# Mutational analysis of a minibinder against the N-terminal domain of RimO

The target is the MTTase N-terminal domain of ribosomal protein uS12 methylthiotransferase RimO from Desulfosudis oleivorans.

Target sequence: MKVHLTSLGCAKNQVDSELMLGAFAAEGLTVCDDPAGADVLVVNTCAFIEDAVNEAVDTILALARYKSEGSCRRLIVCGCLPERFGEELAGALPEADFFFGTGAYHRVIEAVAGKES

Starting binder sequence: GRLLLAALRAEEKALVAERRDYVVEVIYLANPKYHNEREVEDSERGEGNGPASEAYARRMIKIINVEVAKVSRKKAVVEAKLDRVIARIRAQ

A model of the two together, with the target as the first chain:
Amino acid sequence: MKVHLTSLGCAKNQVDSELMLGAFAAEGLTVCDDPAGADVLVVNTCAFIEDAVNEAVDTILALARYKSEGSCRRLIVCGCLPERFGEELAGALPEADFFFGTGAYHRVIEAVAGKES
Amino acid sequence: GRLLLAALRAEEKALVAERRDYVVEVIYLANPKYHNEREVEDSERGEGNGPASEAYARRMIKIINVEVAKVSRKKAVVEAKLDRVIARIRAQ
């Protein structure tokens, strides 16, 4: 199983992203650089300012195309955007399968490994 | 076949782009932190920052998602038909 992680925004998000990548490798997943070939896509979002929200939503939608036109079977959105707006996003963007807030990276790892529903 | 699939993909992309704008608008209206960043531009558009504008955007998202689902189902039918044709050709 191949996983790709897109990390948006600040240094804190980068630290969380690096922790998640290490955990994916520990679960025996192949971390890949190209989202087109990934079975699971993860995006770690920032929503600090409106420009970050625009970037996050655009990135989610760009990655969602791999579910219909690529290999992706699961799109996971985590970080600041779903921390603040998870309920709104779940109804608004059905292409994304999971929304996890900040501090829930262990749930991201479970969802990538197929343990979270 | 392929021309119909291309048209359905283009229709889906346009619907997703329209929904994208409403999604960002809902996020903006739900979070007062962003209001100062957009104050001048929103007043010039004639749209308010109140509950009616958020409610309209949420309604439009729901309507567009119904249309996206319809287009996605049509795409899946066309893709399945193309896959069957290709499989028959390769079996010969």

All structures and binding outcomes described here are computational predictions, not measurements.

1. With the binder mutations Tyr34→Arg + Glu79→Lys, predicted affinity rises, and the variant becomes the parent sequence for the next step. Tyr34, in helix 1, lies against target Ile49, Glu50 and Val53 and hydrogen-bonds to the Ala47 backbone, whereas Arg34 has no stable partner. Position 79, in helix 2, has none before or after. Binder Arg9 gains a salt bridge to target Glu69 while binder Arg58 loses its bridge to Glu88, so the contacts leave the improvement unexplained.

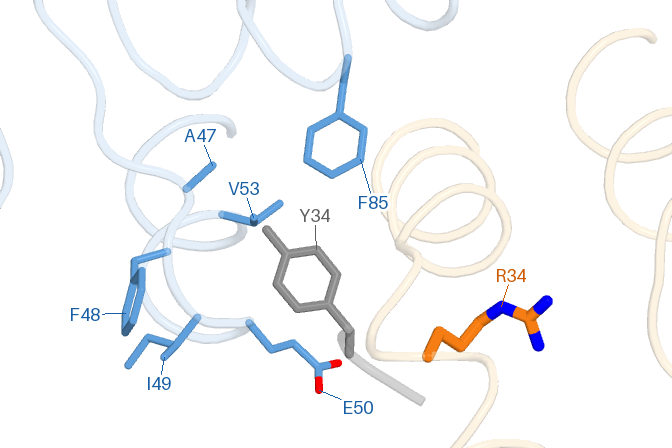
Tyr34→Arg, with the old side chain gray, the new one orange, and target residues including Ala47, Ile49, Glu50 and Val53 blue. Here and below, any dashes link polar atoms that lie close in one sampled model; the description keeps to bonds found in a majority of the models.

2. Ile27→Ala + Val68→Ile sends computed binding sharply down, and the parent sequence is kept. Binder Ile27, in helix 1, rests on target Val53 and Phe85, while Val68, in helix 2, makes no lasting contact. The variant cannot be placed reliably on the target, so lost hydrophobic packing at position 27 is only a likely cause.

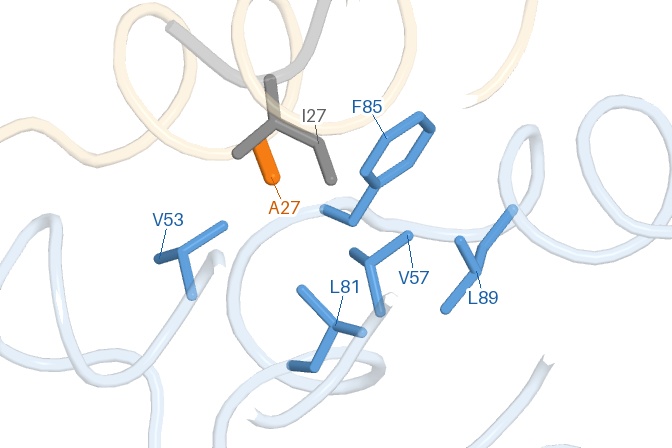
Ile27→Ala beside target Val53, Leu81 and Phe85.

3. Arg9→Lys + Ile27→Leu gives a poorer predicted binder and is discarded. Lys9 does not maintain the arginine's salt bridge to target Glu69, while Leu27 still meets target Val53 and Phe85. Either the missing charge pair or leucine's different branching could be responsible.

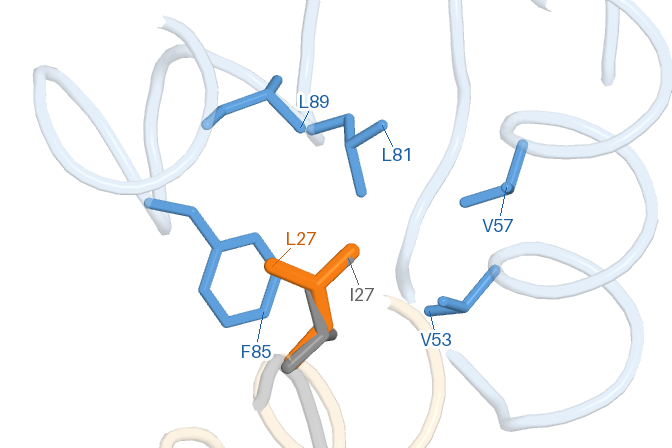
Ile27→Leu with target Val53, Phe85 and Leu89.

4. With Ile27→Ala alone, predicted affinity falls steeply, and the parent sequence stands. Alanine only grazes target Val53, Leu81 and Phe85, and the binder shifts, separating its Arg9 from target Glu69. This mutation is thus sufficient for a large loss, probably because a methyl group cannot cover the hydrophobic patch as isoleucine does.

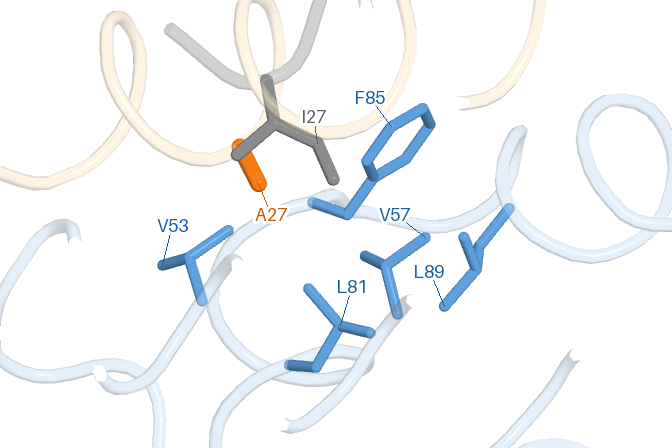
Ile27→Ala facing target Val53, Val57, Leu81, Phe85 and Leu89.

5. The Glu12→Asp + Arg19→Tyr variant is predicted to bind more tightly and becomes the parent sequence. In helix 1, Glu12 sits near the similarly charged target Glu69, whereas Asp12 forms a salt bridge with target Arg65. Tyr19 exchanges the arginine's salt bridge to target Glu95 for a hydrogen bond and lies against both Glu95 and Leu61. The binder also moves, bringing its Arg20 and Val23 onto target Val57. Better charge matching and added packing may both contribute.

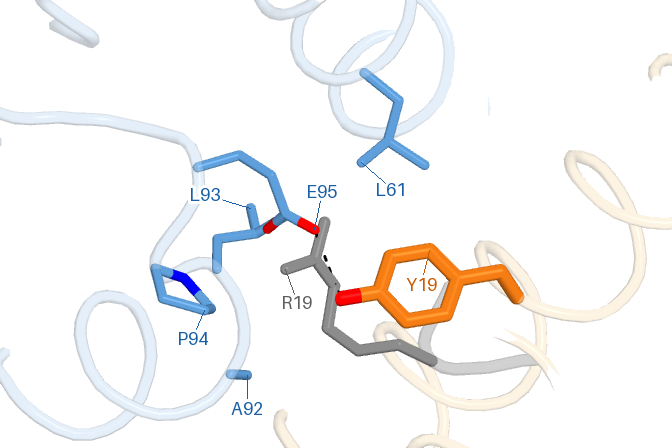
Arg19→Tyr near target Leu61 and Glu95.

6. The predicted effect of Arg20→Glu + Arg34→Tyr is strongly negative, and neither mutation is retained. In the parent sequence, Arg20 lies along target Asn54 and Val57 and pairs with Asp58, while Arg34 now reaches target Glu88 and the Phe85 backbone. No dependable complex emerges for the variant. Both mutations remove a positive charge facing an acid, and Glu20 would probably also repel target Asp58.

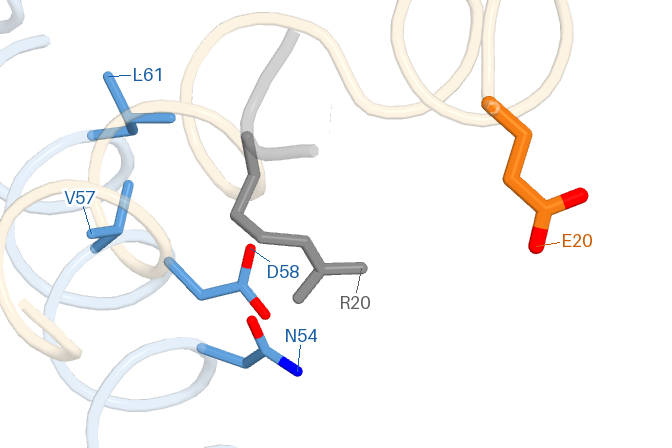
Arg20→Glu, overlaid on the parent pose, with target Asn54, Val57 and Asp58.

7. Tyr19→Phe + Arg20→Pro makes a much poorer predicted binder and is rejected. Its placement is uncertain, so any explanation rests on chemistry. Phenylalanine lacks the hydroxyl that can bond to target Glu95, while proline cannot pair with target Asp58 and is liable to distort helix 1.

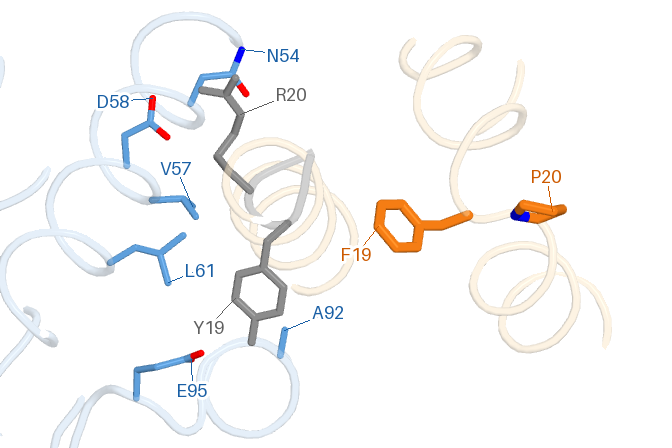
Tyr19→Phe + Arg20→Pro, superimposed on the parent pose, with target Asp58, Leu61 and Glu95.

8. After Leu82→His + Ile86→Tyr, computed binding goes down markedly, leaving the parent sequence in place. In helix 2, Leu82 brushes target Arg65 and Ile86 packs against it. His82 adds a hydrogen bond to that arginine, and Tyr86 keeps the packing while bonding to target Glu69. These contacts do not explain the loss, but they show that additional hydrogen bonds need not improve a design.

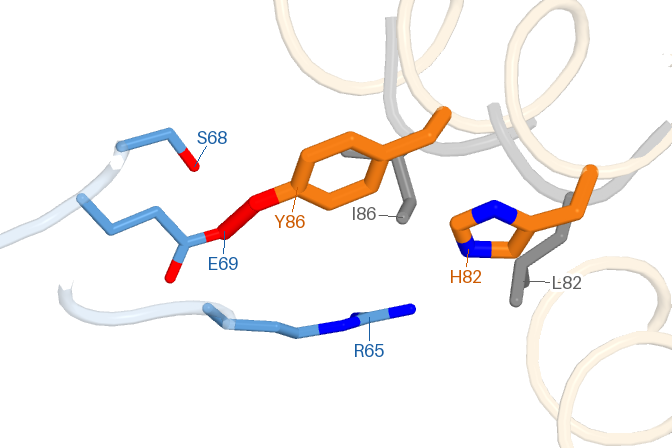
Leu82→His + Ile86→Tyr opposite target Arg65, Ser68 and Glu69.

9. With Tyr28→Val + Arg34→Asn, the design is predicted to bind more weakly, and both mutations are dropped. Val28 still touches target Phe85, as the tyrosine does, but Asn34 loses the salt bridge to target Glu88 and the hydrogen bond to the Phe85 backbone. The short, neutral asparagine is a plausible cause, although reduced bulk at position 28 may also matter.

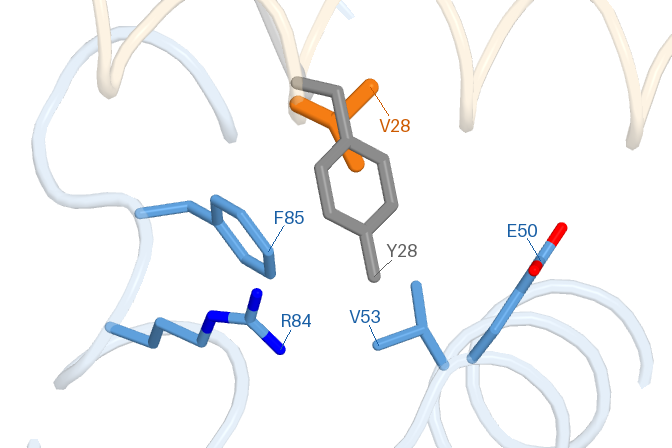
Tyr28→Val with target Glu50, Val53, Arg84 and Phe85.

10. Asp12→Glu + Val16→Lys causes a large fall in predicted affinity and is not adopted. Glu12 preserves the salt bridge to target Arg65. Val16 only skims target Leu61 and Arg65, but lysine brings a positive charge close to that arginine, making repulsion the likelier explanation. Binder Lys79 also loses the salt bridge it makes with target Glu95 in the parent sequence.

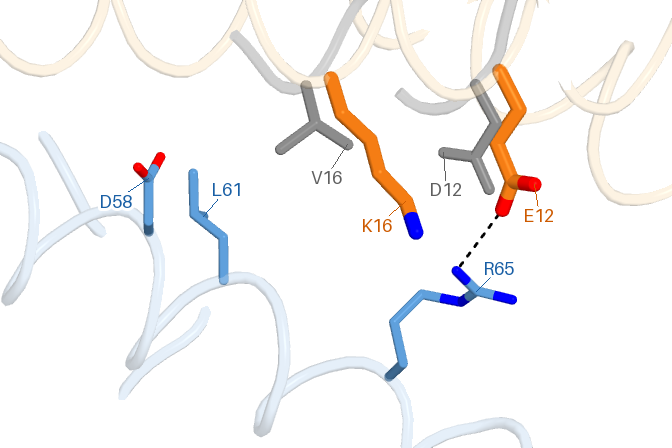
Asp12→Glu + Val16→Lys beside target Asp58, Leu61 and Arg65.

11. Val23→Tyr + Arg90→Asn has a strongly negative predicted effect, so the parent sequence is unchanged. Binder Val23 sits on target Val57 and Leu93, and tyrosine extends to Leu61 and Glu95 as well. Asn90 gives up only faint contact with target Ser68 and Glu69. Nearby packing rearranges, with binder Val24, Val26 and Ala30 leaving target Val53, Ala92 and Glu88, respectively, which suggests that the ring is too bulky here.

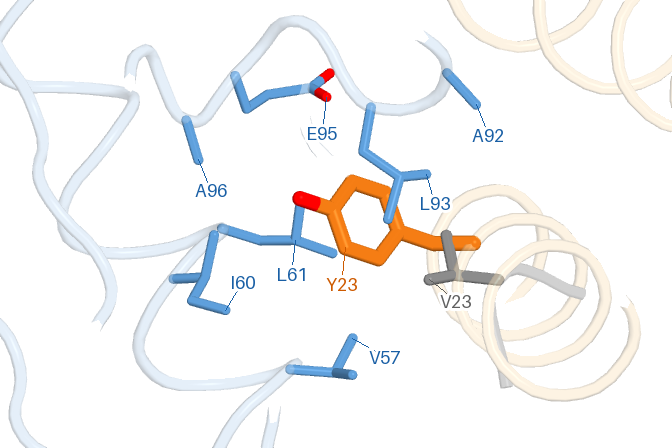
Val23→Tyr among target Val57, Leu61, Leu93 and Glu95.

12. With Arg20→Thr + Lys79→Asn, computed binding goes far down, and the variant is set aside. No reliable binding mode is found. Short, neutral side chains cannot reproduce the salt bridges from binder Arg20 to target Asp58 and from binder Lys79 to target Glu95, although the share of each mutation is unknown.

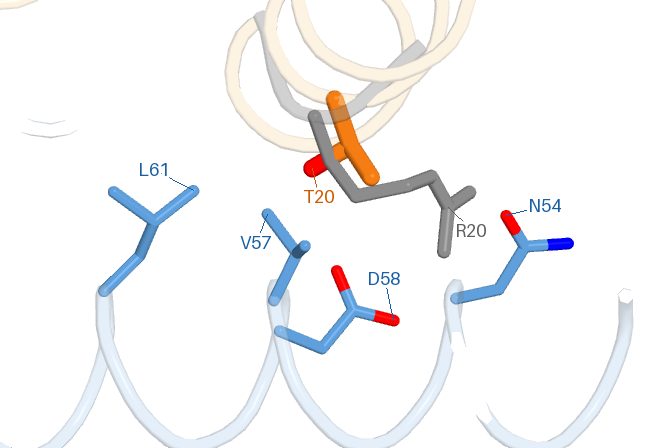
Arg20→Thr, placed on the parent pose, with target Asn54, Val57 and Asp58.

13. Asn31→Glu + Ile63→Lys yields a better predicted binder, which becomes the parent sequence. Asn31, in helix 1, hardly reaches target Arg84 and Phe85, whereas the longer, acidic Glu31 pairs with the arginine and lies against the ring. Binder Tyr28 also gains contact with target Glu50. Position 63 has no stable partner in either form, so Glu31 is the more probable source of the gain, though it is not tested alone.

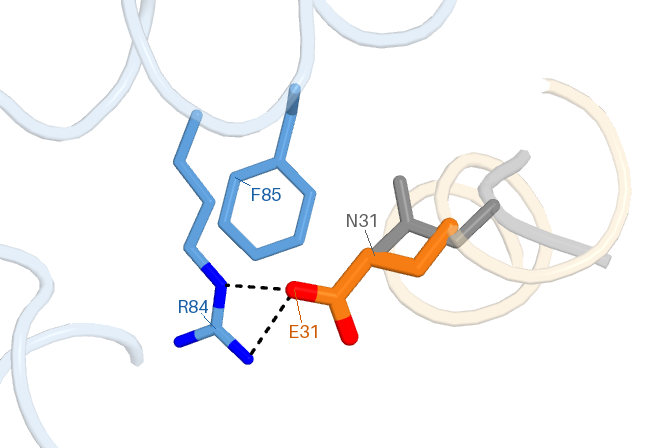
Asn31→Glu next to target Arg84 and Phe85.

14. The Asp12→Tyr + Ile86→Val variant is predicted to bind much more weakly and is discarded. Both positions face target Arg65. Tyr12 touches and hydrogen-bonds to it but cannot supply a counter-charge, while the smaller Val86 no longer packs there and merely grazes target Glu69. Either change could loosen the hold on this arginine.

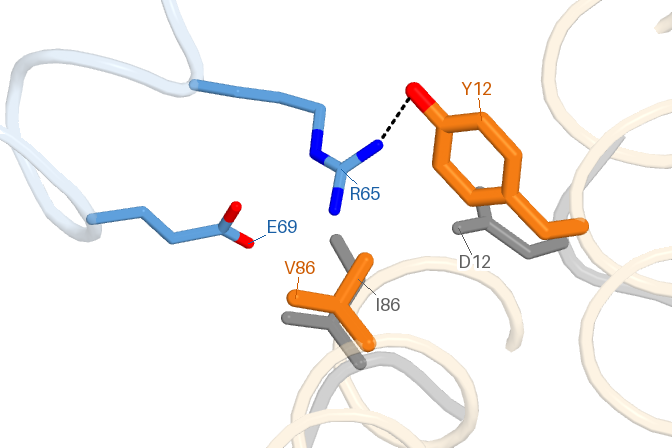
Asp12→Tyr + Ile86→Val with target Arg65 and Glu69.

15. For Asp12→Leu + Lys75→Met, predicted affinity falls sharply, and the parent sequence is retained. The complex cannot be modelled with confidence. Leucine cannot form the salt bridge to target Arg65, and methionine lacks the amino group with which Lys75, in helix 2, can bond to the backbone of target Ala92. Both polar interactions may matter.

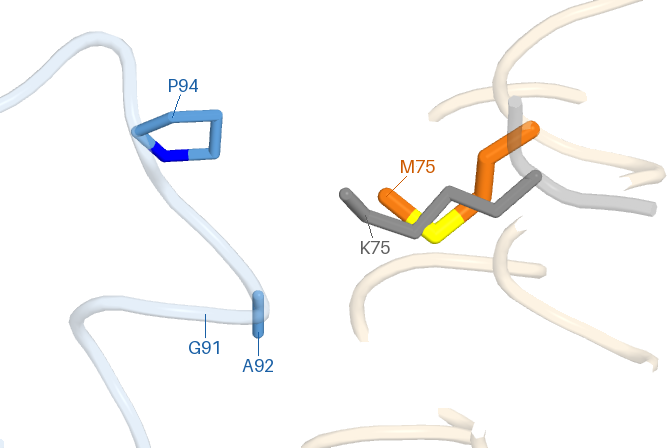
Lys75→Met near target Gly91, Ala92 and Pro94.

16. Tyr28→Arg + Glu31→Gln has a negative predicted effect and is not carried forward. Arg28 trades the tyrosine's packing against target Glu50, Val53 and Phe85 for a salt bridge to Glu50 and a hydrogen bond to Asn54. Gln31 stays on target Phe85 but loses the charge pair with Arg84. The new polar contacts apparently do not compensate.

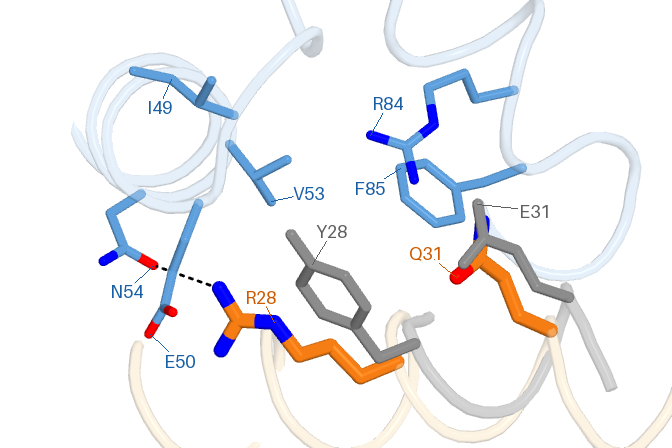
Tyr28→Arg + Glu31→Gln with target Glu50, Asn54, Arg84 and Phe85.

17. With Ala30→Gly, computed binding goes up, and the mutation is kept. Ala30, in helix 1, rests against target Phe85 and Glu88, whereas glycine retains only marginal contact with Glu88. Removing the methyl group might let neighbouring residues settle more closely, but the contacts do not account for the gain.

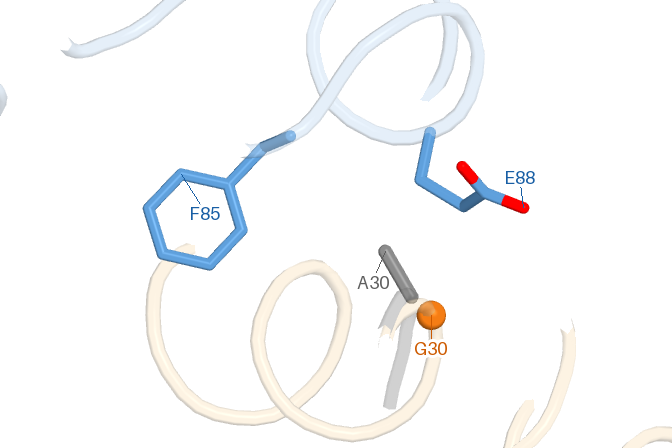
Ala30→Gly beside target Phe85 and Glu88.

The best design overall is that of step 17, carrying Glu12→Asp + Arg19→Tyr + Ala30→Gly + Asn31→Glu + Tyr34→Arg + Ile63→Lys + Glu79→Lys. It is a far better predicted binder than the starting sequence, and its interface is modelled with confidence.

Final binder sequence: GRLLLAALRAEDKALVAEYRDYVVEVIYLGEPKRHNEREVEDSERGEGNGPASEAYARRMIKKINVEVAKVSRKKAVVKAKLDRVIARIRAQ

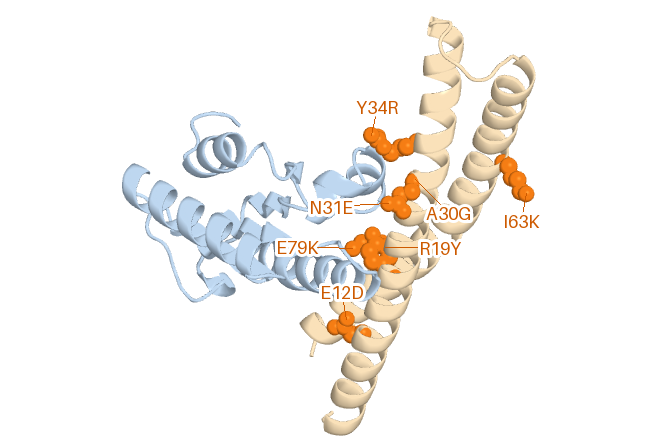
The final complex, with the target pale blue, the binder pale orange, and side chains that differ from the start as orange spheres.

For this target, the predictions favour a helix that covers the hydrophobic surface formed by target Val53, Val57, Leu61, Phe85, Leu89, Ala92 and Leu93. The clearest requirement is a substantial aliphatic side chain at binder position 27, where isoleucine far outperforms alanine. Around it, the best design has compact valines at 23, 24 and 26, tyrosines at 19 and 28, and glycine at 30.

Bordering this core, the predictions favour complementary charges: binder Asp12 and Glu31 facing target Arg65 and Arg84, and binder Arg20 and Lys79 facing target Asp58 and Glu95. Binder Arg34, Lys75 and Ile86 add contacts with target Glu88, the Ala92 backbone and Arg65, respectively. Most of these preferences are inferred from paired mutations. With that caveat, the predictions argue against removing the matched charges, placing a positive charge at 16 or an acid or proline at 20, and introducing bulky rings at 23, 82 or 86, even where these add contacts.